Q: What is the target?

A: It is FadM, an acyl-CoA thioesterase from Pseudomonadaceae. The site is a mostly helical, hydrophobic surface with positively charged residues alongside.

Q: Here is the target sequence: MKLRFRLLLLMLTSLFRSKQPMSHVSRLKLRVWPVDVDIKKVNIERFFAFGDLGWVSMLMDWGIFRQILTSRYAPFGKCLSLSVKGPLWLFQRFEIQTTIIWCDHYWVYAEQQFLSKGQIVAISVIKGGVLQEGRLLKVNQWMPQAELVSVLGKPELVDLYQRTEKAMWRATRG

And here is the starting minibinder, of 74 residues: MSPLAEFAYLVARAFKYVYGGLDPELDYQADKAIELAEESSPGDDPAVAEEFAKFLRAALRVIARHLFNDDDDN

The predicted pose of the binder on its target:
Amino acid sequence: MKLRFRLLLLMLTSLFRSKQPMSHVSRLKLRVWPVDVDIKKVNIERFFAFGDLGWVSMLMDWGIFRQILTSRYAPFGKCLSLSVKGPLWLFQRFEIQTTIIWCDHYWVYAEQQFLSKGQIVAISVIKGGVLQEGRLLKVNQWMPQAELVSVLGKPELVDLYQRTEKAMWRATRG
Amino acid sequence: MSPLAEFAYLVARAFKYVYGGLDPELDYQADKAIELAEESSPGDDPAVAEEFAKFLRAALRVIARHLFNDDDDN
């Protein structure tokens, strides 16, 4: 995990967070510091690292902070995608908005939007879950407000994402 | 646990989650702070605070050592 100091601050500030429902949009405000850039702007690798912070921040909004600390729960990103449209420059402020778009028995799918000055500069989709001692937990075991049923059904974006992941692994069968 | 002991416990646990394994002295002091906090009664708050302060000194040294390497060390 990169960004140790920011992860620590995130975890410490979570002590003061109210629990939020799954429908809540998780907002993480960040600034680009010299350690985040090659010269003056953020590269694609660092966008992924920021996305990880956003994912963890969302899990903490759901109130699993103590479980992460005491029960050896480990957030786990299974599949990540990212499309970058615009740069983030040194010292620029931005916000990551993370929203659940689908949930099945083992996996949560979240969409992330990276916003600066009201403009979306990148979008990510994350498929993730939580491990305990190397075992993938069912979502209803670690999410206090877990609901596995979507009122509107599975989004097309999630279906396409799942098919894409399957196609990637098809090339390695054998 | 008193509010002080609970705070010390959670902070020391958070440090171990993020920085655990990087420095034996930090690991030792965090474990001591956690153990004392877990076993404490309200009258023990001064002792909990003392061990937490020892932990914080070790933690600050580790943070300072890794502050500028945070982005590329993993």
């Amino acid at each position: 995990m990169k960004l140790r100091f920011r992860l620590l601050l995130l975890m410490l500030t979570s002590l003061f967070r109210s629990k939020q429902p799954m429908s809540h949009v998780s907002r993480l405000k960040l600034r680009v510091w010299p350690v985040d850039v090659d010269i003056k702007k953020v590269n694609i690798e660092r966008f992924f690292a920021f996305g990880d912070l956003g994912w963890v921040s969302m899990l903490m909004d759901w109130g699993i902070f103590r479980q992460i600390l005491t029960s050896r729960y480990a957030p786990f990103g299974k599949c990540l995608s990212l499309s970058v449209k615009g740069p983030l420059w040194l010292f620029q402020r931005f916000e990551i908005q993370t929203t659940i778009i689908w949930c099945d028995h083992y996996w949560v799918y979240a969409e992330q939007q990276f916003l600066s000055k009201g403009q979306i500069v990148a979008i990510s989709v994350i498929k993730g879950g939580v491990l305990q001692e190397g075992r993938l937990l069912k979502v209803n075991q670690w999410m206090p407000q877990a609901e596995l049923v979507s009122v509107l059904g599975k989004p097309e974006l999630v279906d396409l994402y799942q098919r894409t992941e399957k196609a990637m692994w098809r090339a390695t069968r054998g | 646990m008193s509010p002080l002991a609970e705070f010390a416990y959670l902070v020391a646990r958070a440090f171990k989650y993020v920085y655990g394994g990087l420095d034996p002295e930090l690991d030792y002091q965090a474990d001591k702070a956690i153990e004392l906090a877990e076993e404490s009664s309200p009258g023990d708050d001064p002792a909990v605070a003392e061990e937490f302060a020892k932990f914080l000194r070790a933690a600050l040294r580790v943070i300072a050592r890794h502050l500028f390497n945070d982005d590329d060390d993993n």

How are substitutions in the binder judged?

A: Each effect rests on a model's assessment of a predicted interface, so structures and outcomes alike are computed, not measured.

Q: V11A with A14Y would impair recognition of the target. True?

A: True, predicted recognition falls sharply. Binder Val11 rests against target Leu12, while binder Ala14 grazes target Leu8, Leu12 and Leu69. The variant has no reliable pose, but alanine may leave a gap while tyrosine crowds the interface. The start remains the working design.

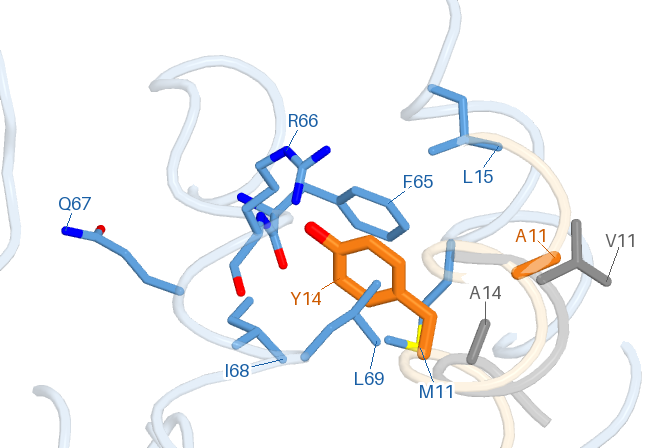
V11A and A14Y near target Met11, Leu15 and Leu69, with old side chains gray, new ones orange and target residues blue. Only one of the repeated predictions is pictured each time, with dashes for its possible hydrogen bonds; the discussion ignores those that don't recur across predictions.

Q: Do Y19W and L67V make this a weaker binder?

A: Yes, far weaker in the prediction, which cannot place it confidently. Binder Tyr19 originally meets target Arg4 and Leu8, and binder Leu67 meets target Phe5. A larger ring or a shorter aliphatic chain could spoil that fit.

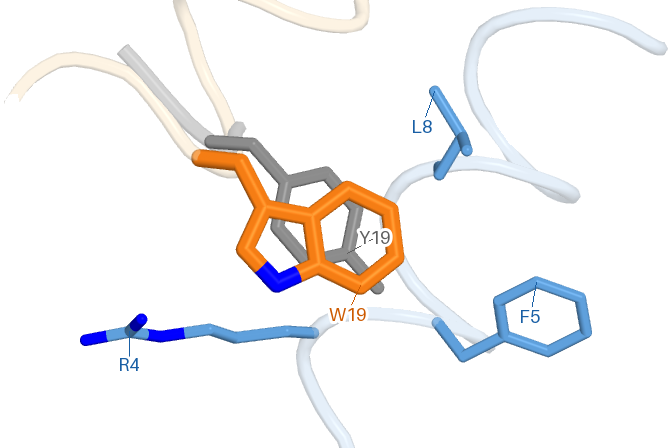
Y19W beside target Arg4, Phe5 and Leu8.

Q: Relative to the working design, would F15Y with V18I raise or lower binding?

A: Lower it greatly, the model predicts, leaving no trustworthy pose. Binder Phe15 and Val18 both lie against target Leu8, and the valine also contacts target Arg4 and Leu7. An added hydroxyl or extra bulk may suit this patch poorly.

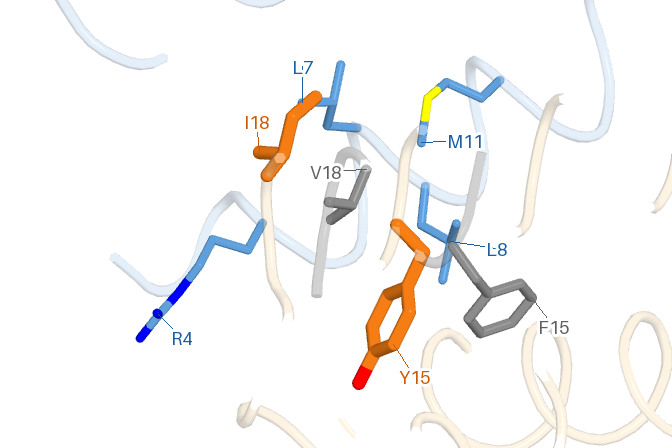
F15Y and V18I with target Arg4, Leu7, Leu8 and Met11.

Q: Would L22F with H66D compromise the binder's hold?

A: Unlikely; the predicted hold tightens, and this becomes the working design. In a binder loop, Phe22 keeps leucine's contact with target Arg4. In the third helix, binder His66 has no steady partner, whereas aspartate forms salt bridges with target Lys2 and Arg4. Binder Val18 loses its backbone hydrogen bond to that arginine. Charge pairing plausibly helps, though neither substitution is isolated.

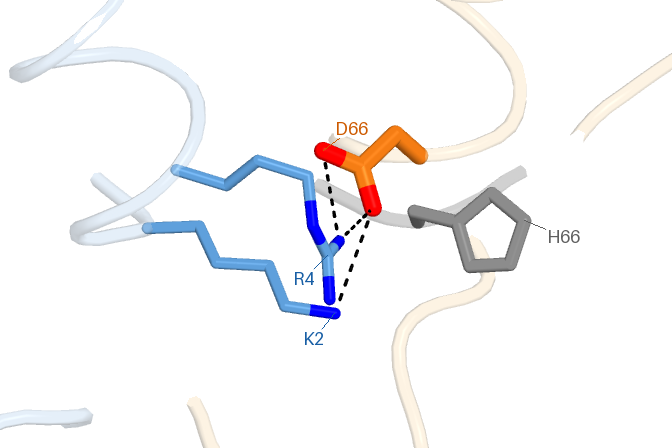
H66D beside target Lys2 and Arg4.

Q: L10F, V18N and N74A would impair recognition. True?

A: True, severely, according to the model, which finds no dependable pose. Binder Leu10 normally contacts target Leu15 and Arg66, while binder Asn74 only skims the target. Replacing binder Val18 with polar asparagine beside target Leu7 and Leu8 is one plausible cause.

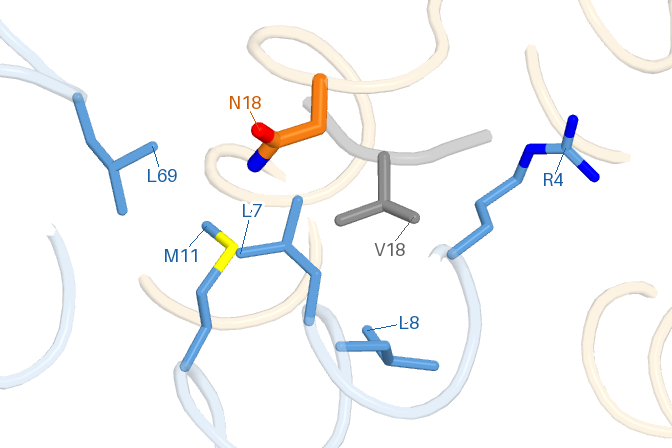
V18N near target Arg4, Leu7 and Leu8.

Q: Do E6D and E39Q weaken binding?

A: No, predicted binding is about the same, so the working design stays. Binder Asp6, though shorter than glutamate, keeps the salt bridge to target Arg66. Binder position 39, in the second helix, has no steady target contact either way.

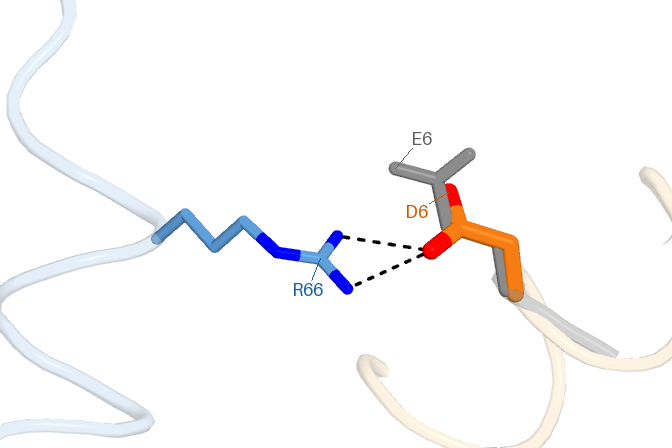
E6D beside target Arg66.

Q: Would F22Y with N74D be expected to raise or lower binding?

A: Lower it, most likely. Binder Tyr22 leans on target Arg4 as phenylalanine does, and the binder's last residue, now Asp74, turns from glancing contacts to a salt bridge with that arginine. These contacts do not explain the decline.

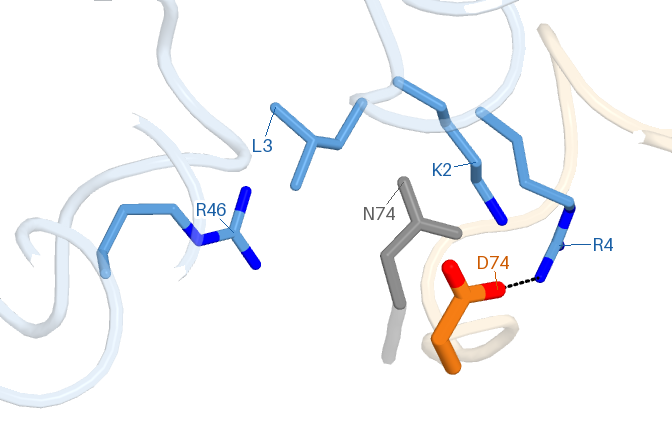
N74D with target Lys2, Arg4 and Arg46.

Q: Would F7N, V18I and D70S compromise the hold?

A: Yes, the modelled hold loosens. Binder Ser70 loses aspartate's salt bridge to target Lys2, and binder Asn7 loses phenylalanine's faint contact with target Leu15. Binder Ile18 keeps valine's partners and adds target Met11. The lost charge pair may matter, but the effects cannot be separated.

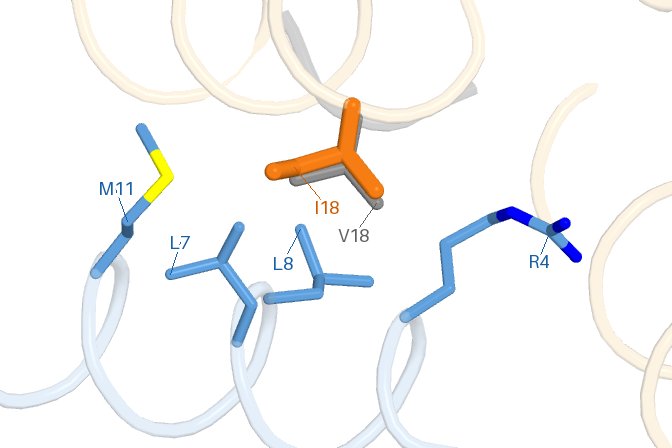
V18I among target Arg4, Leu7, Leu8 and Met11.

Q: V11F with F22D would impair recognition. True?

A: True, and the predicted loss is large. Binder Phe11 still meets target Leu12, while binder Asp22 trades ring packing against target Arg4 for a salt bridge. Phenylalanine may be too bulky in valine's place, or the charge may be a poor replacement for the ring.

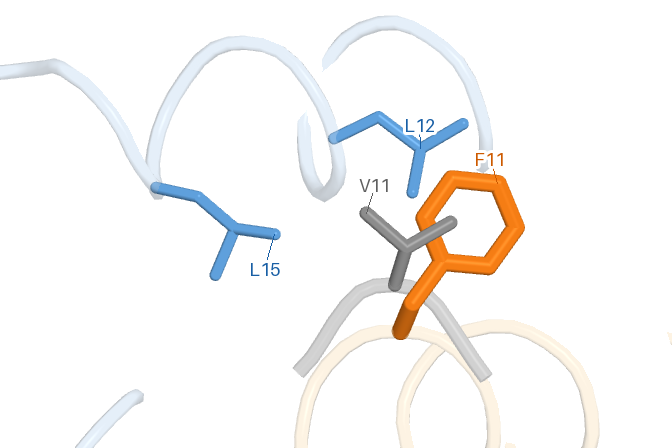
V11F beside target Leu12 and Leu15.

Q: Do I63A and L67M make a weaker binder?

A: Yes, it is predicted to be weaker. Both binder positions still touch target Phe5, but binder Ala63 and Tyr19 no longer reach target Leu8. Thinner hydrophobic coverage of that leucine is a reasonable explanation.

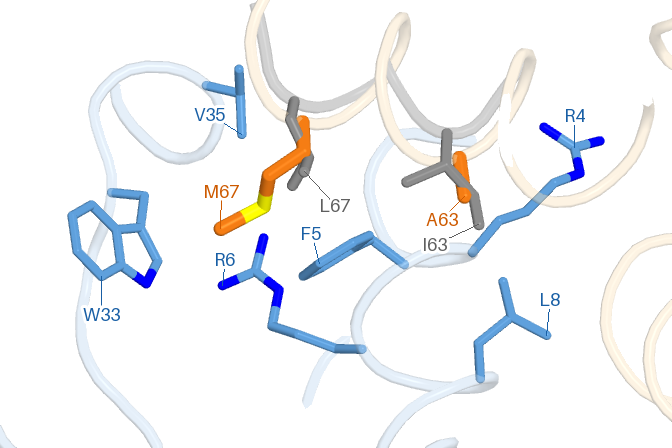
I63A and L67M near target Phe5 and Leu8.

Q: Relative to the working design, would E6D, L26F and E50A raise or lower binding?

A: Raise it, the model predicts, and all three carry forward. Binder Asp6 retains the salt bridge to target Arg66, while binder positions 26 and 50 make no steady target contact before or after. Elsewhere, binder Val18 regains its hydrogen bond to target Arg4, binder Leu67 reaches target Lys2, and binder Asp66 loses its salt bridges. The contacts offer no clear reason for the gain.

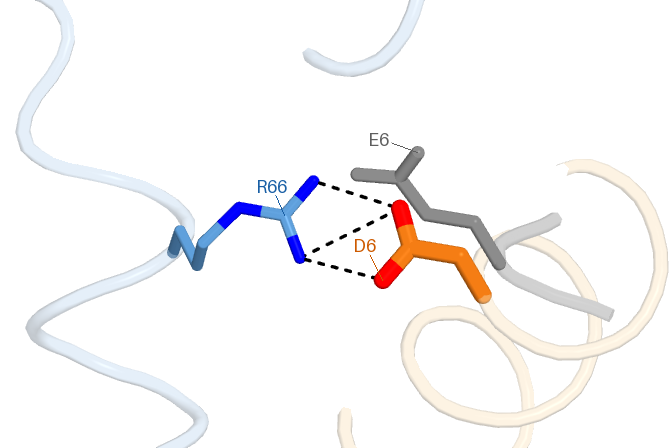
E6D with target Arg66.

Q: Would Y19W with N74E compromise the hold?

A: Yes, the computed hold is much looser. Binder Trp19 contacts target Arg4, Phe5 and Leu8 but lacks tyrosine's hydrogen bond to the Phe5 backbone. Binder position 74 still only brushes target Arg4, and other contacts shift both ways. Both designs containing Y19W fare badly, suggesting that tyrosine fits better.

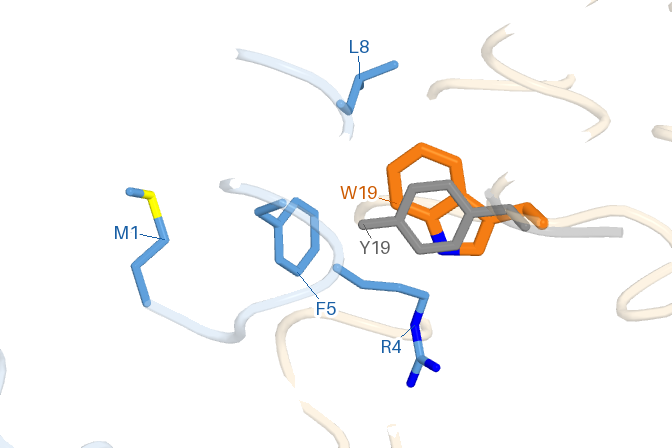
Y19W with target Met1, Arg4, Phe5 and Leu8.

Q: L10Y with P46E would impair recognition. True?

A: Not true; predicted recognition improves, and both join the working design. Binder Tyr10 keeps leucine's contacts with target Leu15 and Arg66, adds target Met11, Ser14 and Leu69, and hydrogen bonds to the Met11 backbone. Binder Ala14 also gains that methionine, and binder Asp66 re-engages target Lys2 and Arg4, although binder Val18 loses its hydrogen bond. Binder position 46 has no steady target partner either way, so tyrosine's broad ring and hydroxyl seem the likelier cause.

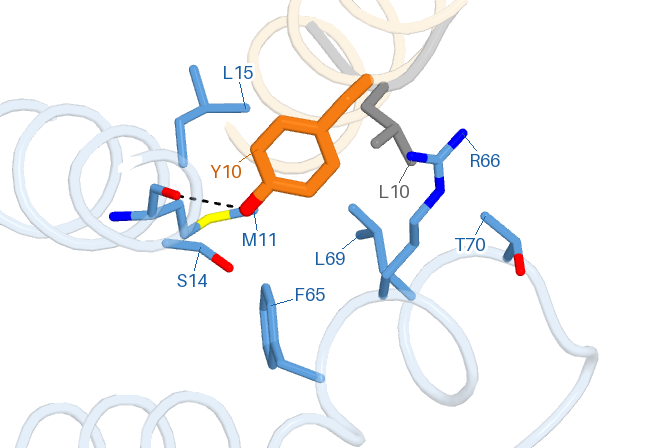
L10Y among target Met11, Ser14, Leu15, Arg66 and Leu69.

Q: Do R13K, F22D and N69D weaken binding?

A: Yes, weaker binding is expected. Binder position 13 shifts from target Thr70 to Leu69, and binder position 69 keeps its backbone hydrogen bond to target Lys2. At target Arg4, binder Asp22 again swaps packing for a salt bridge, and binder Asp66 loses its packing too. That arginine may need covering as well as a countercharge.

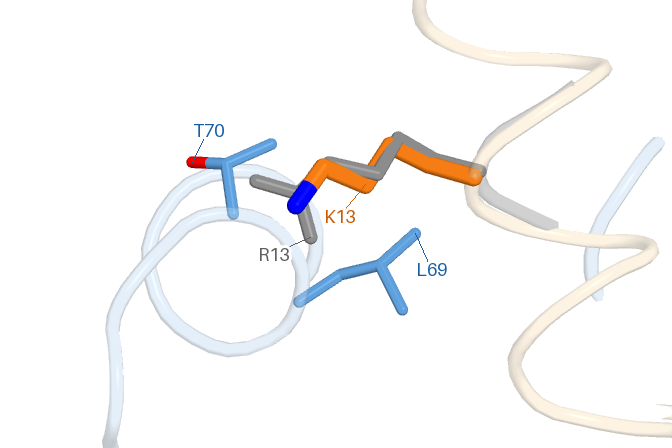
R13K beside target Leu69 and Thr70.

Q: Would F15P with F22E raise or lower binding?

A: Lower it steeply, by prediction, with no credible pose. The design removes binder Phe15 from target Leu8 and Leu12, and binder Phe22 from target Arg4. Proline, lacking a backbone amide hydrogen, may also distort the binder's first helix.

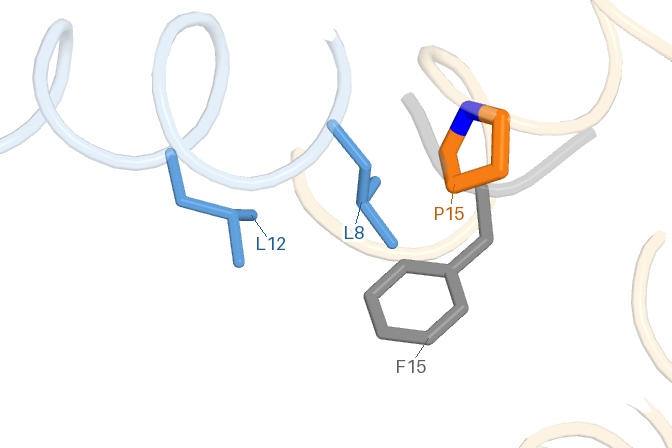
F15P near target Leu8 and Leu12.

Q: Which design is best overall?

A: The one carrying E6D, L10Y, L22F, L26F, P46E, E50A and H66D. It is predicted to bind far better than the start, with a confidently modelled interface.

Its sequence is: MSPLADFAYYVARAFKYVYGGFDPEFDYQADKAIELAEESSPGDDEAVAAEFAKFLRAALRVIARDLFNDDDDN

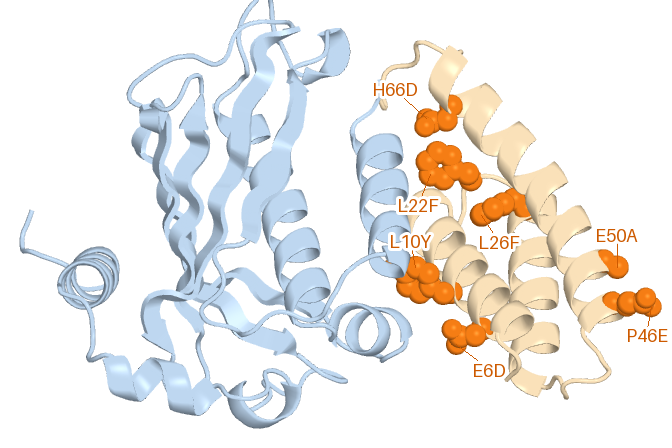
The final complex, with the target pale blue, the binder pale orange and side chains that differ from the start as orange spheres.

Q: What does this target want from a binder?

A: The predictions favor a hydrophobic first helix against target Leu8, Met11, Leu12 and Leu15. On the binder, that means compact Val11, Ala14 and Val18 among aromatic Phe7, Phe15, Tyr17 and Tyr19, with Tyr10 offering both packing and a hydrogen bond. Binder Ile63 and Leu67 supply aliphatic bulk against target Phe5.

Around that core, they favor an acid at binder position 6 for target Arg66, binder Asp66 for target Lys2 and Arg4, and binder Phe22 against the same Arg4.

They disfavor binder designs with acids at 22, tryptophan at 19, resized side chains at 11, replacements at 15 or 18, or alanine at 63. These substitutions all come with others, so individual blame remains an inference.